# Mutating a nanobody against a DUF982 domain-containing protein

The nanobody covers a mostly helical surface of a DUF982 domain-containing protein from Phyllobacteriaceae. Two helical stretches and the loop between them present aromatic and aliphatic side chains, flanked by polar and charged ones. No assay stands behind these results: the structures are predicted, and a computed score for each modelled interface decides the outcome.

Target: MIKNKFPMPVVIFVERLRTFTLIVTVTDASNFLFDNWPSNDSEQWTNAMKQCASADTGKSSIEDASVAFILAVETAGMRVDPTLSFYGH

Starting nanobody: DVQLQESGGGLVQAGGSLRLSCAASGSVSGILLMGWWRQAPGKEREFVARILYNGRISLADSVKGRFTISIDSAENTLALQMNRLKPEDTAVYYCFAFDYGQYWGQGTQVTVSS

This is the structural model for those sequences.
């Protein structure tokens, strides 16, 4: 059973690897933030990790974690695939 | 606040082993990840290893296969087992923890003689 699914999957192009990464769950997001932790401090990255960790333990909303995660990766200059934004509309 | 206390550094011959420990105290329930960085003389501080709250581990390429990171969540103690040590591993090793901010230990010296 897949737990803590994001409302919409997030597809991120990781330029260093020249590949797309699919983020389906809060755990996927936590792992992604951990694996790609930026060398400079990022308030958005920090907040996204906190929100994902809190959602993983059921203490906060998965939707809020998803929003914080997308903000963090976009603020870091990563490309989120716009095709997924069209699913919701 | 989180306080970090390191131990286990010292002098060892090449090929030897050391185990570093880092005890976390204070407001430890909110710690998201813990890890180790090192700084050799005249060099910039570099990442060594870290462990996420869910158990996921990341190691620098230079230490993969030789170093093992673990955490005792009951004791809030981070460990770094360093095997097959090389002179290039000589550095001050810093424990860090991340919660609402970054917390750093004072560092422990590891010296590997040839």
């Amino acid at each position: 059973m897949i737990k803590n699914k994001f409302p919409m999957p997030v597809v991120i192009f990781v330029e260093r690897l020249r590949t797309f990464t699919l983020i389906v769950t809060v755990t996927d997001a936590s792992n992604f933030l951990f694996d790609n932790w930026p060398s400079n401090d990022s308030e958005q990255w920090t907040n996204a990790m906190k929100q994902c960790a809190s959602a993983d333990t059921g203490k906060s909303s998965i939707e809020d974690a998803s929003v914080a995660f997308i903000l963090a990766v976009e603020t870091a200059g990563m490309r989120v695939d716009p095709t997924l934004s069209f699913y919701g509309h | 606040d989180v306080q970090l206390q390191e131990s286990g550094g010292g002098l060892v011959q090449a090929g030897g082993s050391l185990r570093l420990s880092c005890a976390a105290s204070g407001s430890v329930s909110g710690i998201l990840l813990m890890g180790w960085w090192r700084q050799a003389p005249g060099k910039e501080r570099e990442f060594v290893a870290r462990i996420l709250y869910n158990g996921r581990i990341s190691l620098a390429d230079s230490v993969k296969g030789r170093f093992t990171i673990s955490i005792d969540s009951a004791e809030n103690t981070l460990a770094l087992q360093m095997n097959r040590l090389k002179p290039e591993d000589t550095a001050v090793y810093y424990c860090f923890a991340f919660d609402y901010g970054q917390y750093w230990g004072q560092g422990t010296q590891v010296t590997v003689s040839s």

Numbering is sequential along each chain and follows no antibody scheme. Target residues are always marked as such, and all others belong to the nanobody. Each mutant is made from and compared with the template, the best design up to that point.

## 1. S58F

S58, in CDR2, rests against target F34. With phenylalanine here, the mutant scores below the template. It has no reliable pose, so its contacts are unknown, but a bulky ring may not fit beside the target's own ring. S58 stays.

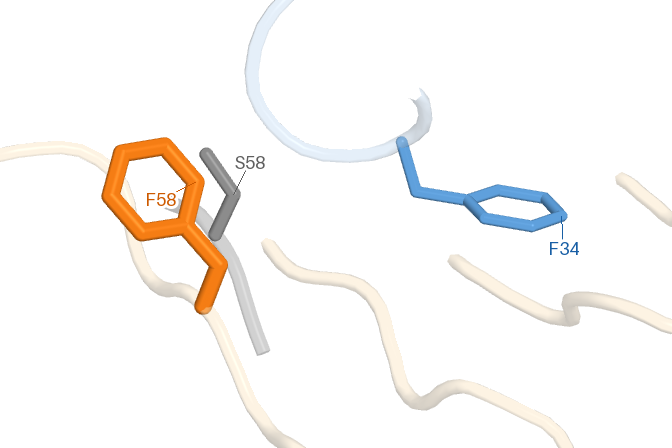
S58F beside target F34, with the old side chain in gray, the new one in orange and the target in blue. These views use one predicted model apiece and draw its polar contacts as dashes; some don't hold up in repeat predictions, and the text doesn't count them.

## 2. R56F

R56, also in CDR2, lies against target N31 and F34 and forms a salt bridge with target D35. The phenylalanine mutant comes out far behind in the prediction, and the model cannot place it with confidence. Phenylalanine offers neither charge nor hydrogen bonds to an aspartate, which probably accounts for the loss. R56 is kept.

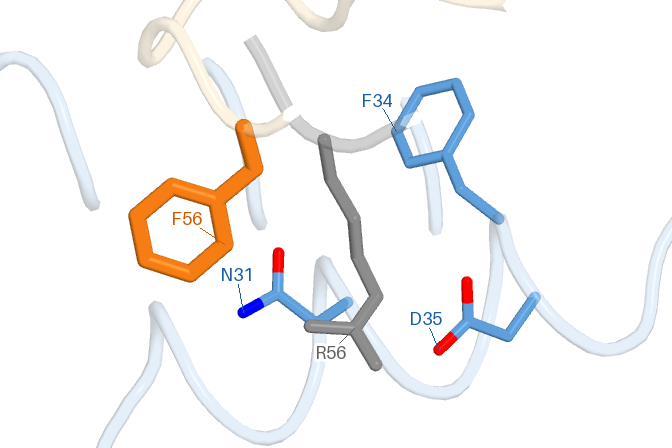
R56F with target N31, F34 and D35.

## 3. I57T

I57 of CDR2 only grazes target F34. Replacing it with threonine is predicted to be helpful. T57 makes the same marginal contact, while elsewhere a hydrogen bond from Q102 to target D41 disappears, so the contacts do not explain the gain. Threonine is smaller and more polar, and might better suit the loop at this peripheral position. I57T enters the template.

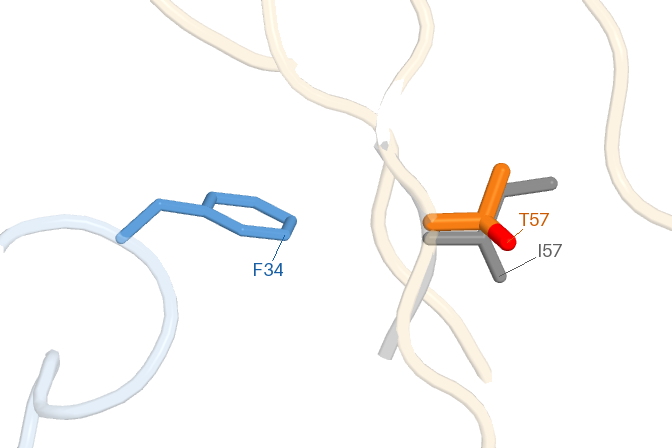
I57T near target F34.

## 4. Y53A

Y53, in CDR2, hydrogen-bonds to target S30 and D56, and its side chain lies against both of them and target A53. The alanine mutant is far inferior by the score and yields no dependable pose. Alanine removes the ring and the hydroxyl together, so either loss, or both, could be responsible. The tyrosine remains.

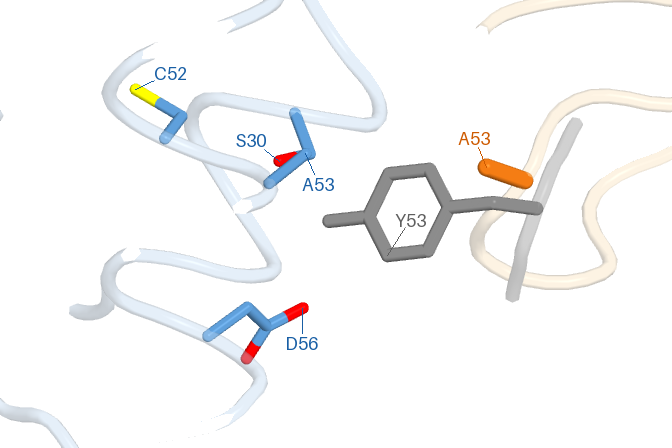
Y53A, overlaid on the template's pose, with target S30, C52, A53 and D56.

## 5. L52A

In the current template, L52 of CDR2 contacts target S30 and F34. Shortening it to alanine is predicted to be harmless, with no real gain. A52 still touches target F34 but no longer target S30, and R56 adds packing against target D35. The leucine's full length appears dispensable, although the extra R56 contact may offset a small loss. The template keeps L52.

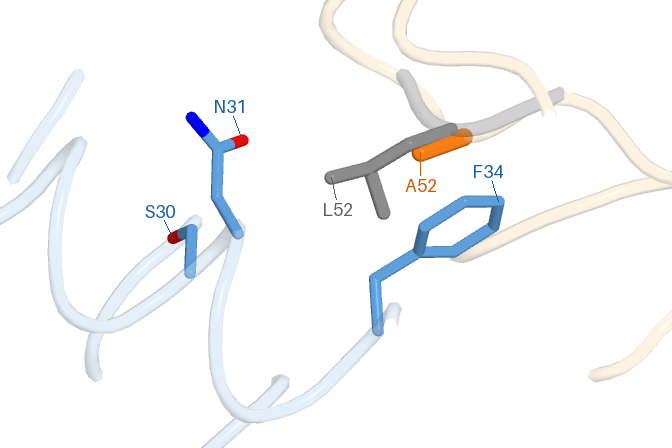
L52A with target S30, N31 and F34.

## 6. R56H

Histidine now replaces R56, the partner of target N31, F34 and D35. This mutant scores far below the template. H56 still lies against target N31 and F34, but a hydrogen bond to target D35 takes the place of the salt bridge. Histidine is shorter and mostly uncharged at neutral pH, which suggests that arginine's charge or reach matters more than simply touching the same residues. The mutation is dropped.

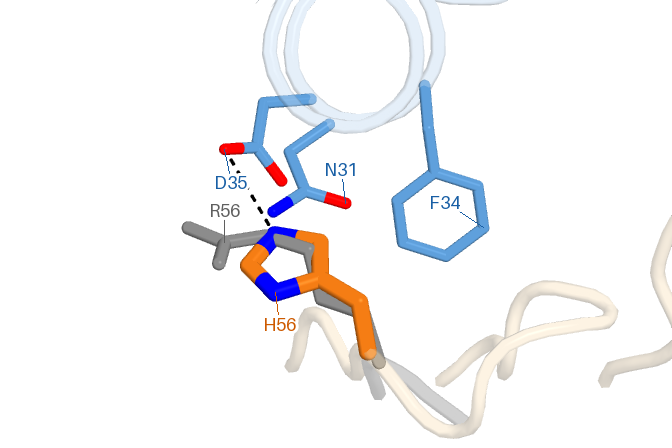
R56H with target N31, F34 and D35.

## 7. R50L

R50, in CDR2, packs against target F34 and, in the starting model, hydrogen-bonds to that residue's backbone. Leucine here is predicted to be very harmful, and no trustworthy pose emerges. Arginine can lay its long side chain along an aromatic ring while donating a hydrogen bond to a backbone carbonyl. Leucine is shorter and has no side-chain donor, so it probably cannot fill both roles. R50 is retained.

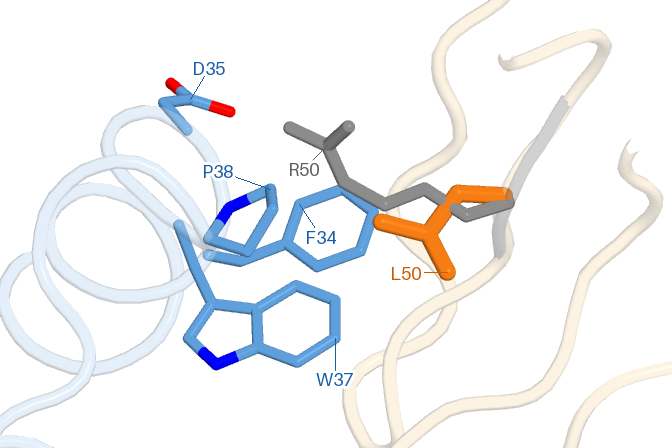
R50L, superimposed on the template's pose, with target F34, D35, W37 and P38.

## 8. Y53L

Leucine replaces Y53, which contacts target A53 and hydrogen-bonds to target S30 and D56. The mutant falls far behind in the prediction, with its placement on the target unresolved. Leucine supplies more hydrophobic bulk than alanine, but that is apparently no substitute for a flat ring with a polar tip. The template is unchanged.

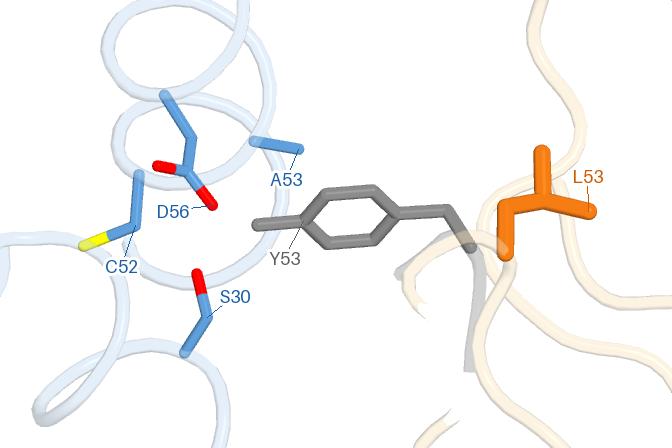
Y53L, laid onto the template's pose, with target S30, C52, A53 and D56.

## 9. Y53M

Methionine is tested in place of the same tyrosine, which sits against target S30, A53 and D56. By the score it is far inferior, and its pose is uncertain too. A flexible side chain could adapt to this surface but cannot reproduce the hydroxyl's hydrogen bonds. Alanine, leucine and methionine all lack both ring and hydroxyl, so the two contributions cannot be separated. Y53 stays.

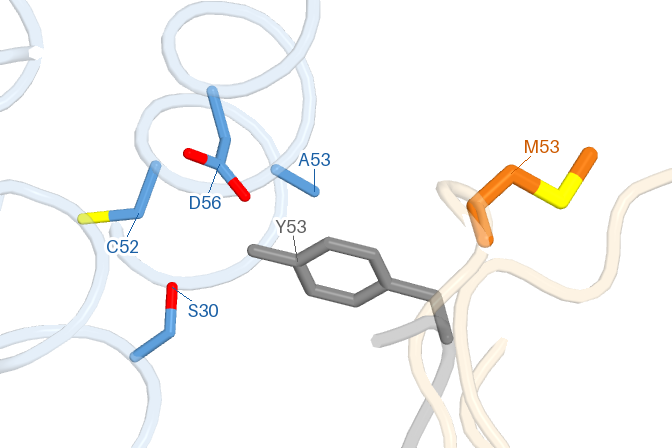
Y53M with target S30, C52, A53 and D56.

## 10. F98E

F98, in CDR3, packs against target W37 and T46. The glutamate mutant scores about level with the template. E98 only brushes target T46. The backbone hydrogen bond from G30 and the salt bridge from D99, both to target K50, are also lost, as is the contact of Y100 with target T46. The contacts do not explain why these losses cost so little, but the phenyl ring does not seem essential. F98 is kept.

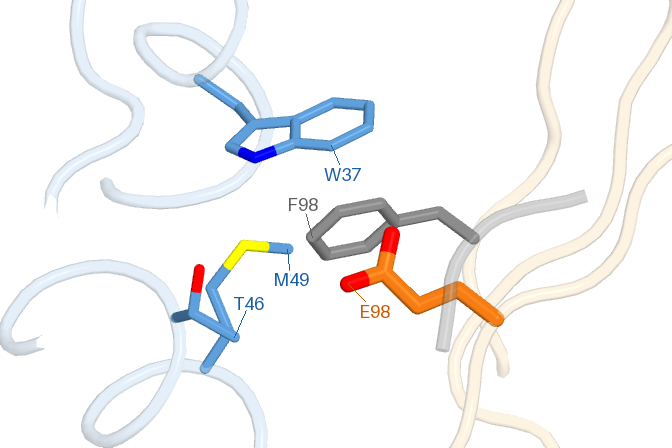
F98E with target W37, T46 and M49.

## 11. L52V

Valine replaces L52, which lies against target S30 and F34. The mutant comes out far behind in the prediction and lacks a credible pose. Lost bulk is an unlikely cause, because the smaller alanine is tolerated. Valine branches at its first side-chain carbon, unlike leucine or alanine, and may crowd its neighbours or distort CDR2. L52 remains.

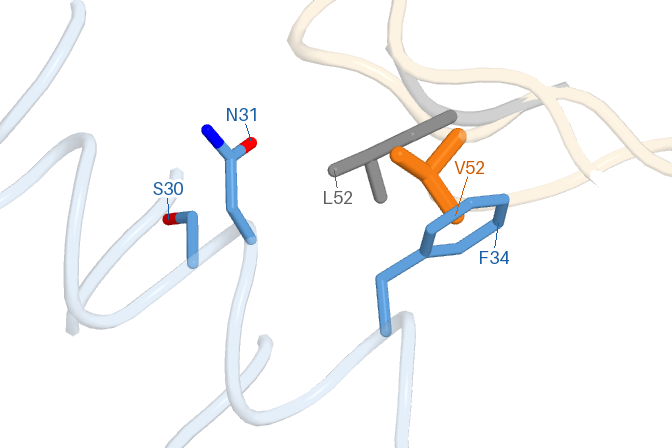
L52V, overlaid on the template's pose, with target S30, N31 and F34.

## 12. Y100W

Y100, in CDR3, rests on target T46 and K50. With tryptophan, the mutant is superior by the score. W100 keeps both contacts and extends to target E43 and N47. The larger ring system probably helps by covering more of this helix face, where even polar and charged side chains offer carbon atoms to pack against. Y100W joins I57T in the template.

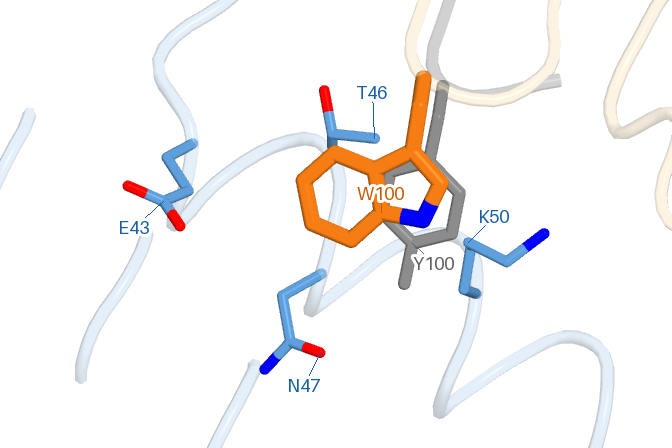
Y100W with target E43, T46, N47 and K50.

## 13. S58K

Lysine replaces S58, the small CDR2 residue against target F34. The mutation is predicted to be harmful. K58 keeps that contact but forms no salt bridge with target D35. Elsewhere, G30 loses its backbone hydrogen bond to target K50, and W100 loses its contacts with target E43 and T46. Together with S58F, this suggests that a large side chain here disturbs how the nanobody sits. The serine is kept.

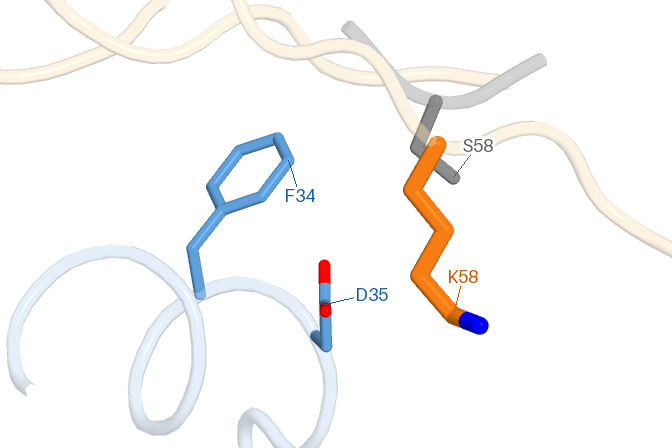
S58K with target F34 and D35.

## 14. L33I

L33, in CDR1, packs against target F34 and W37. The isoleucine mutant scores above the template. I33 holds both contacts and also reaches target M49. Because the two side chains are hydrophobic isomers, the gain probably comes from shape, with isoleucine's branching fitting this nonpolar cluster more closely. L33I is carried forward with I57T and Y100W.

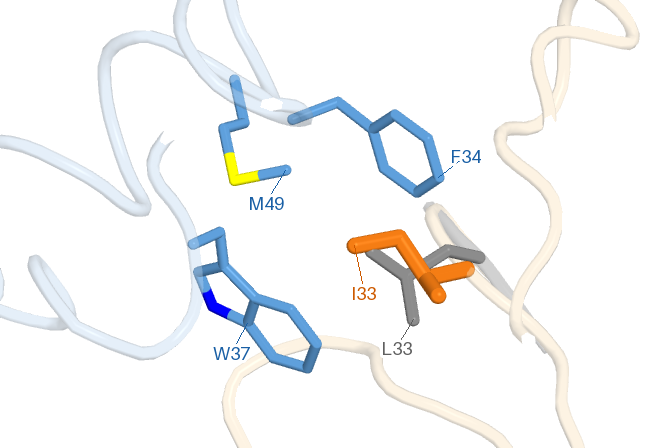
L33I with target F34, W37 and M49.

## 15. R56Y

R56 now packs against target N31, F34 and D35 and retains its salt bridge to the aspartate. Tyrosine in its place is far inferior by the score. Y56 touches target N31 and D35 and hydrogen-bonds to the latter, but loses target F34. As with histidine, a hydrogen bond does not make up for the salt bridge. All three replacements give up a full positive charge, the likeliest shared cause. R56 stays.

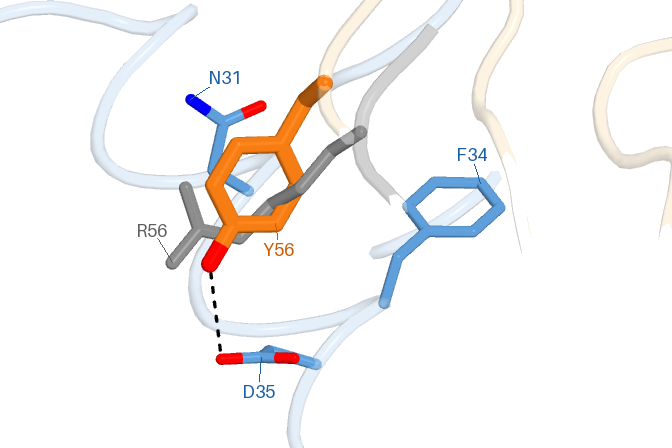
R56Y with target N31, F34 and D35.

## 16. I33T

Threonine replaces I33, which contacts target F34, W37 and M49. The change is predicted to be strongly harmful. T33 touches only target W37, and W100 loses its contact with target E43. Threonine branches like isoleucine but is smaller and carries a hydroxyl, so it probably underfills the cluster and brings polarity to a nonpolar site. The template keeps I33.

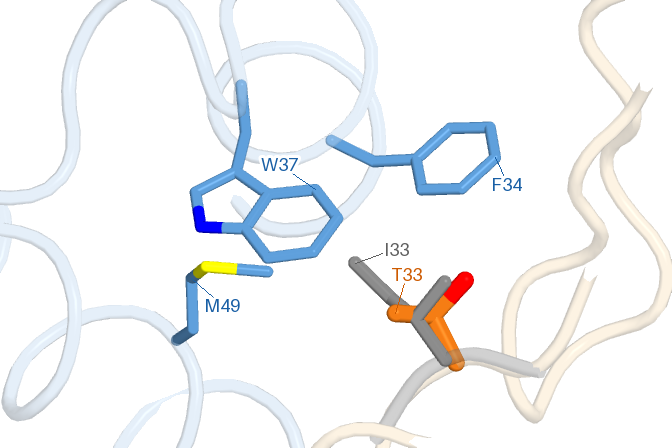
I33T with target F34, W37 and M49.

## 17. F96N

F96, at the base of CDR3, lies against target W37. Asparagine makes little difference to the score. N96 has no consistent target contact, and I33 and F98 also lose target W37. Both instead meet target W45, and F98 adds target N40. This rearrangement may compensate for the missing ring. The mutation is not adopted.

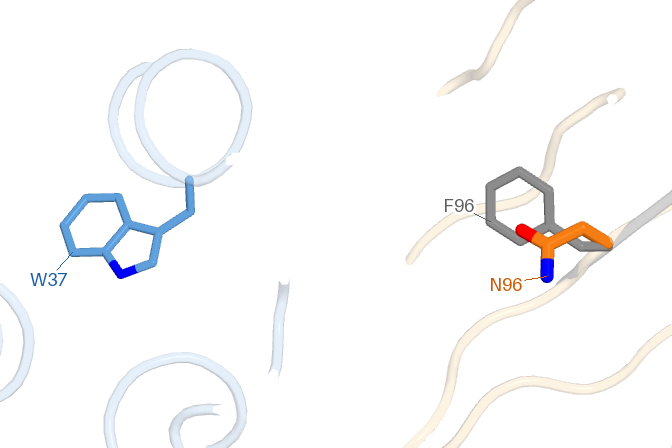
F96N near target W37.

## The best design

The best design carries L33I, I57T and Y100W. It scores far above the starting nanobody, and its interface is predicted with confidence.

Final nanobody: DVQLQESGGGLVQAGGSLRLSCAASGSVSGILIMGWWRQAPGKEREFVARILYNGRTSLADSVKGRFTISIDSAENTLALQMNRLKPEDTAVYYCFAFDWGQYWGQGTQVTVSS

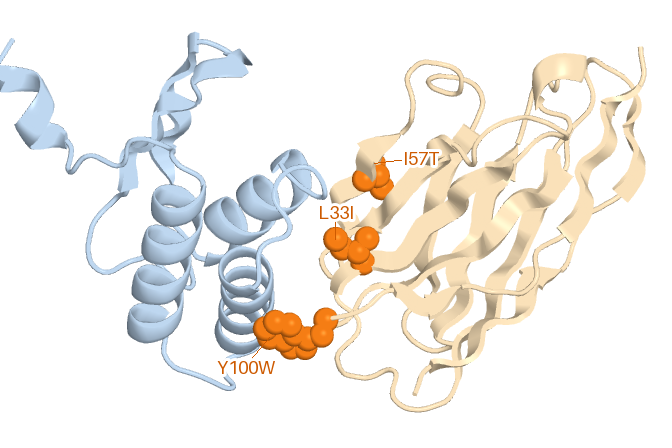
The whole final complex, with the target in pale blue, the nanobody in pale orange and the side chains that differ from the start as orange spheres.

## What the predictions favor at this surface

The predictions favor a CDR2 that pairs packing with specific polar contacts. R56 supplies a long, positively charged side chain for target D35, and Y53 a ring and hydroxyl for target S30, A53 and D56. R50 lies against target F34 and W37, and in the final model its backbone hydrogen bond goes to target W37.

Around this core, the predictions prefer a well-fitted hydrophobic residue at position 33, with isoleucine spanning target F34, W37 and M49. At position 100 they prefer the broad ring of tryptophan along target E43, T46, N47 and K50. Threonine is favored over isoleucine at position 57 for reasons the contacts leave open, while positions 96 and 98 each tolerate a polar replacement without gain.

The changes predicted to hurt are aromatic residues in place of R56, leucine at position 50, aliphatic residues at position 53 and threonine at position 33. Position 52 accepts leucine or alanine but scores poorly with valine, and position 58 appears best kept small.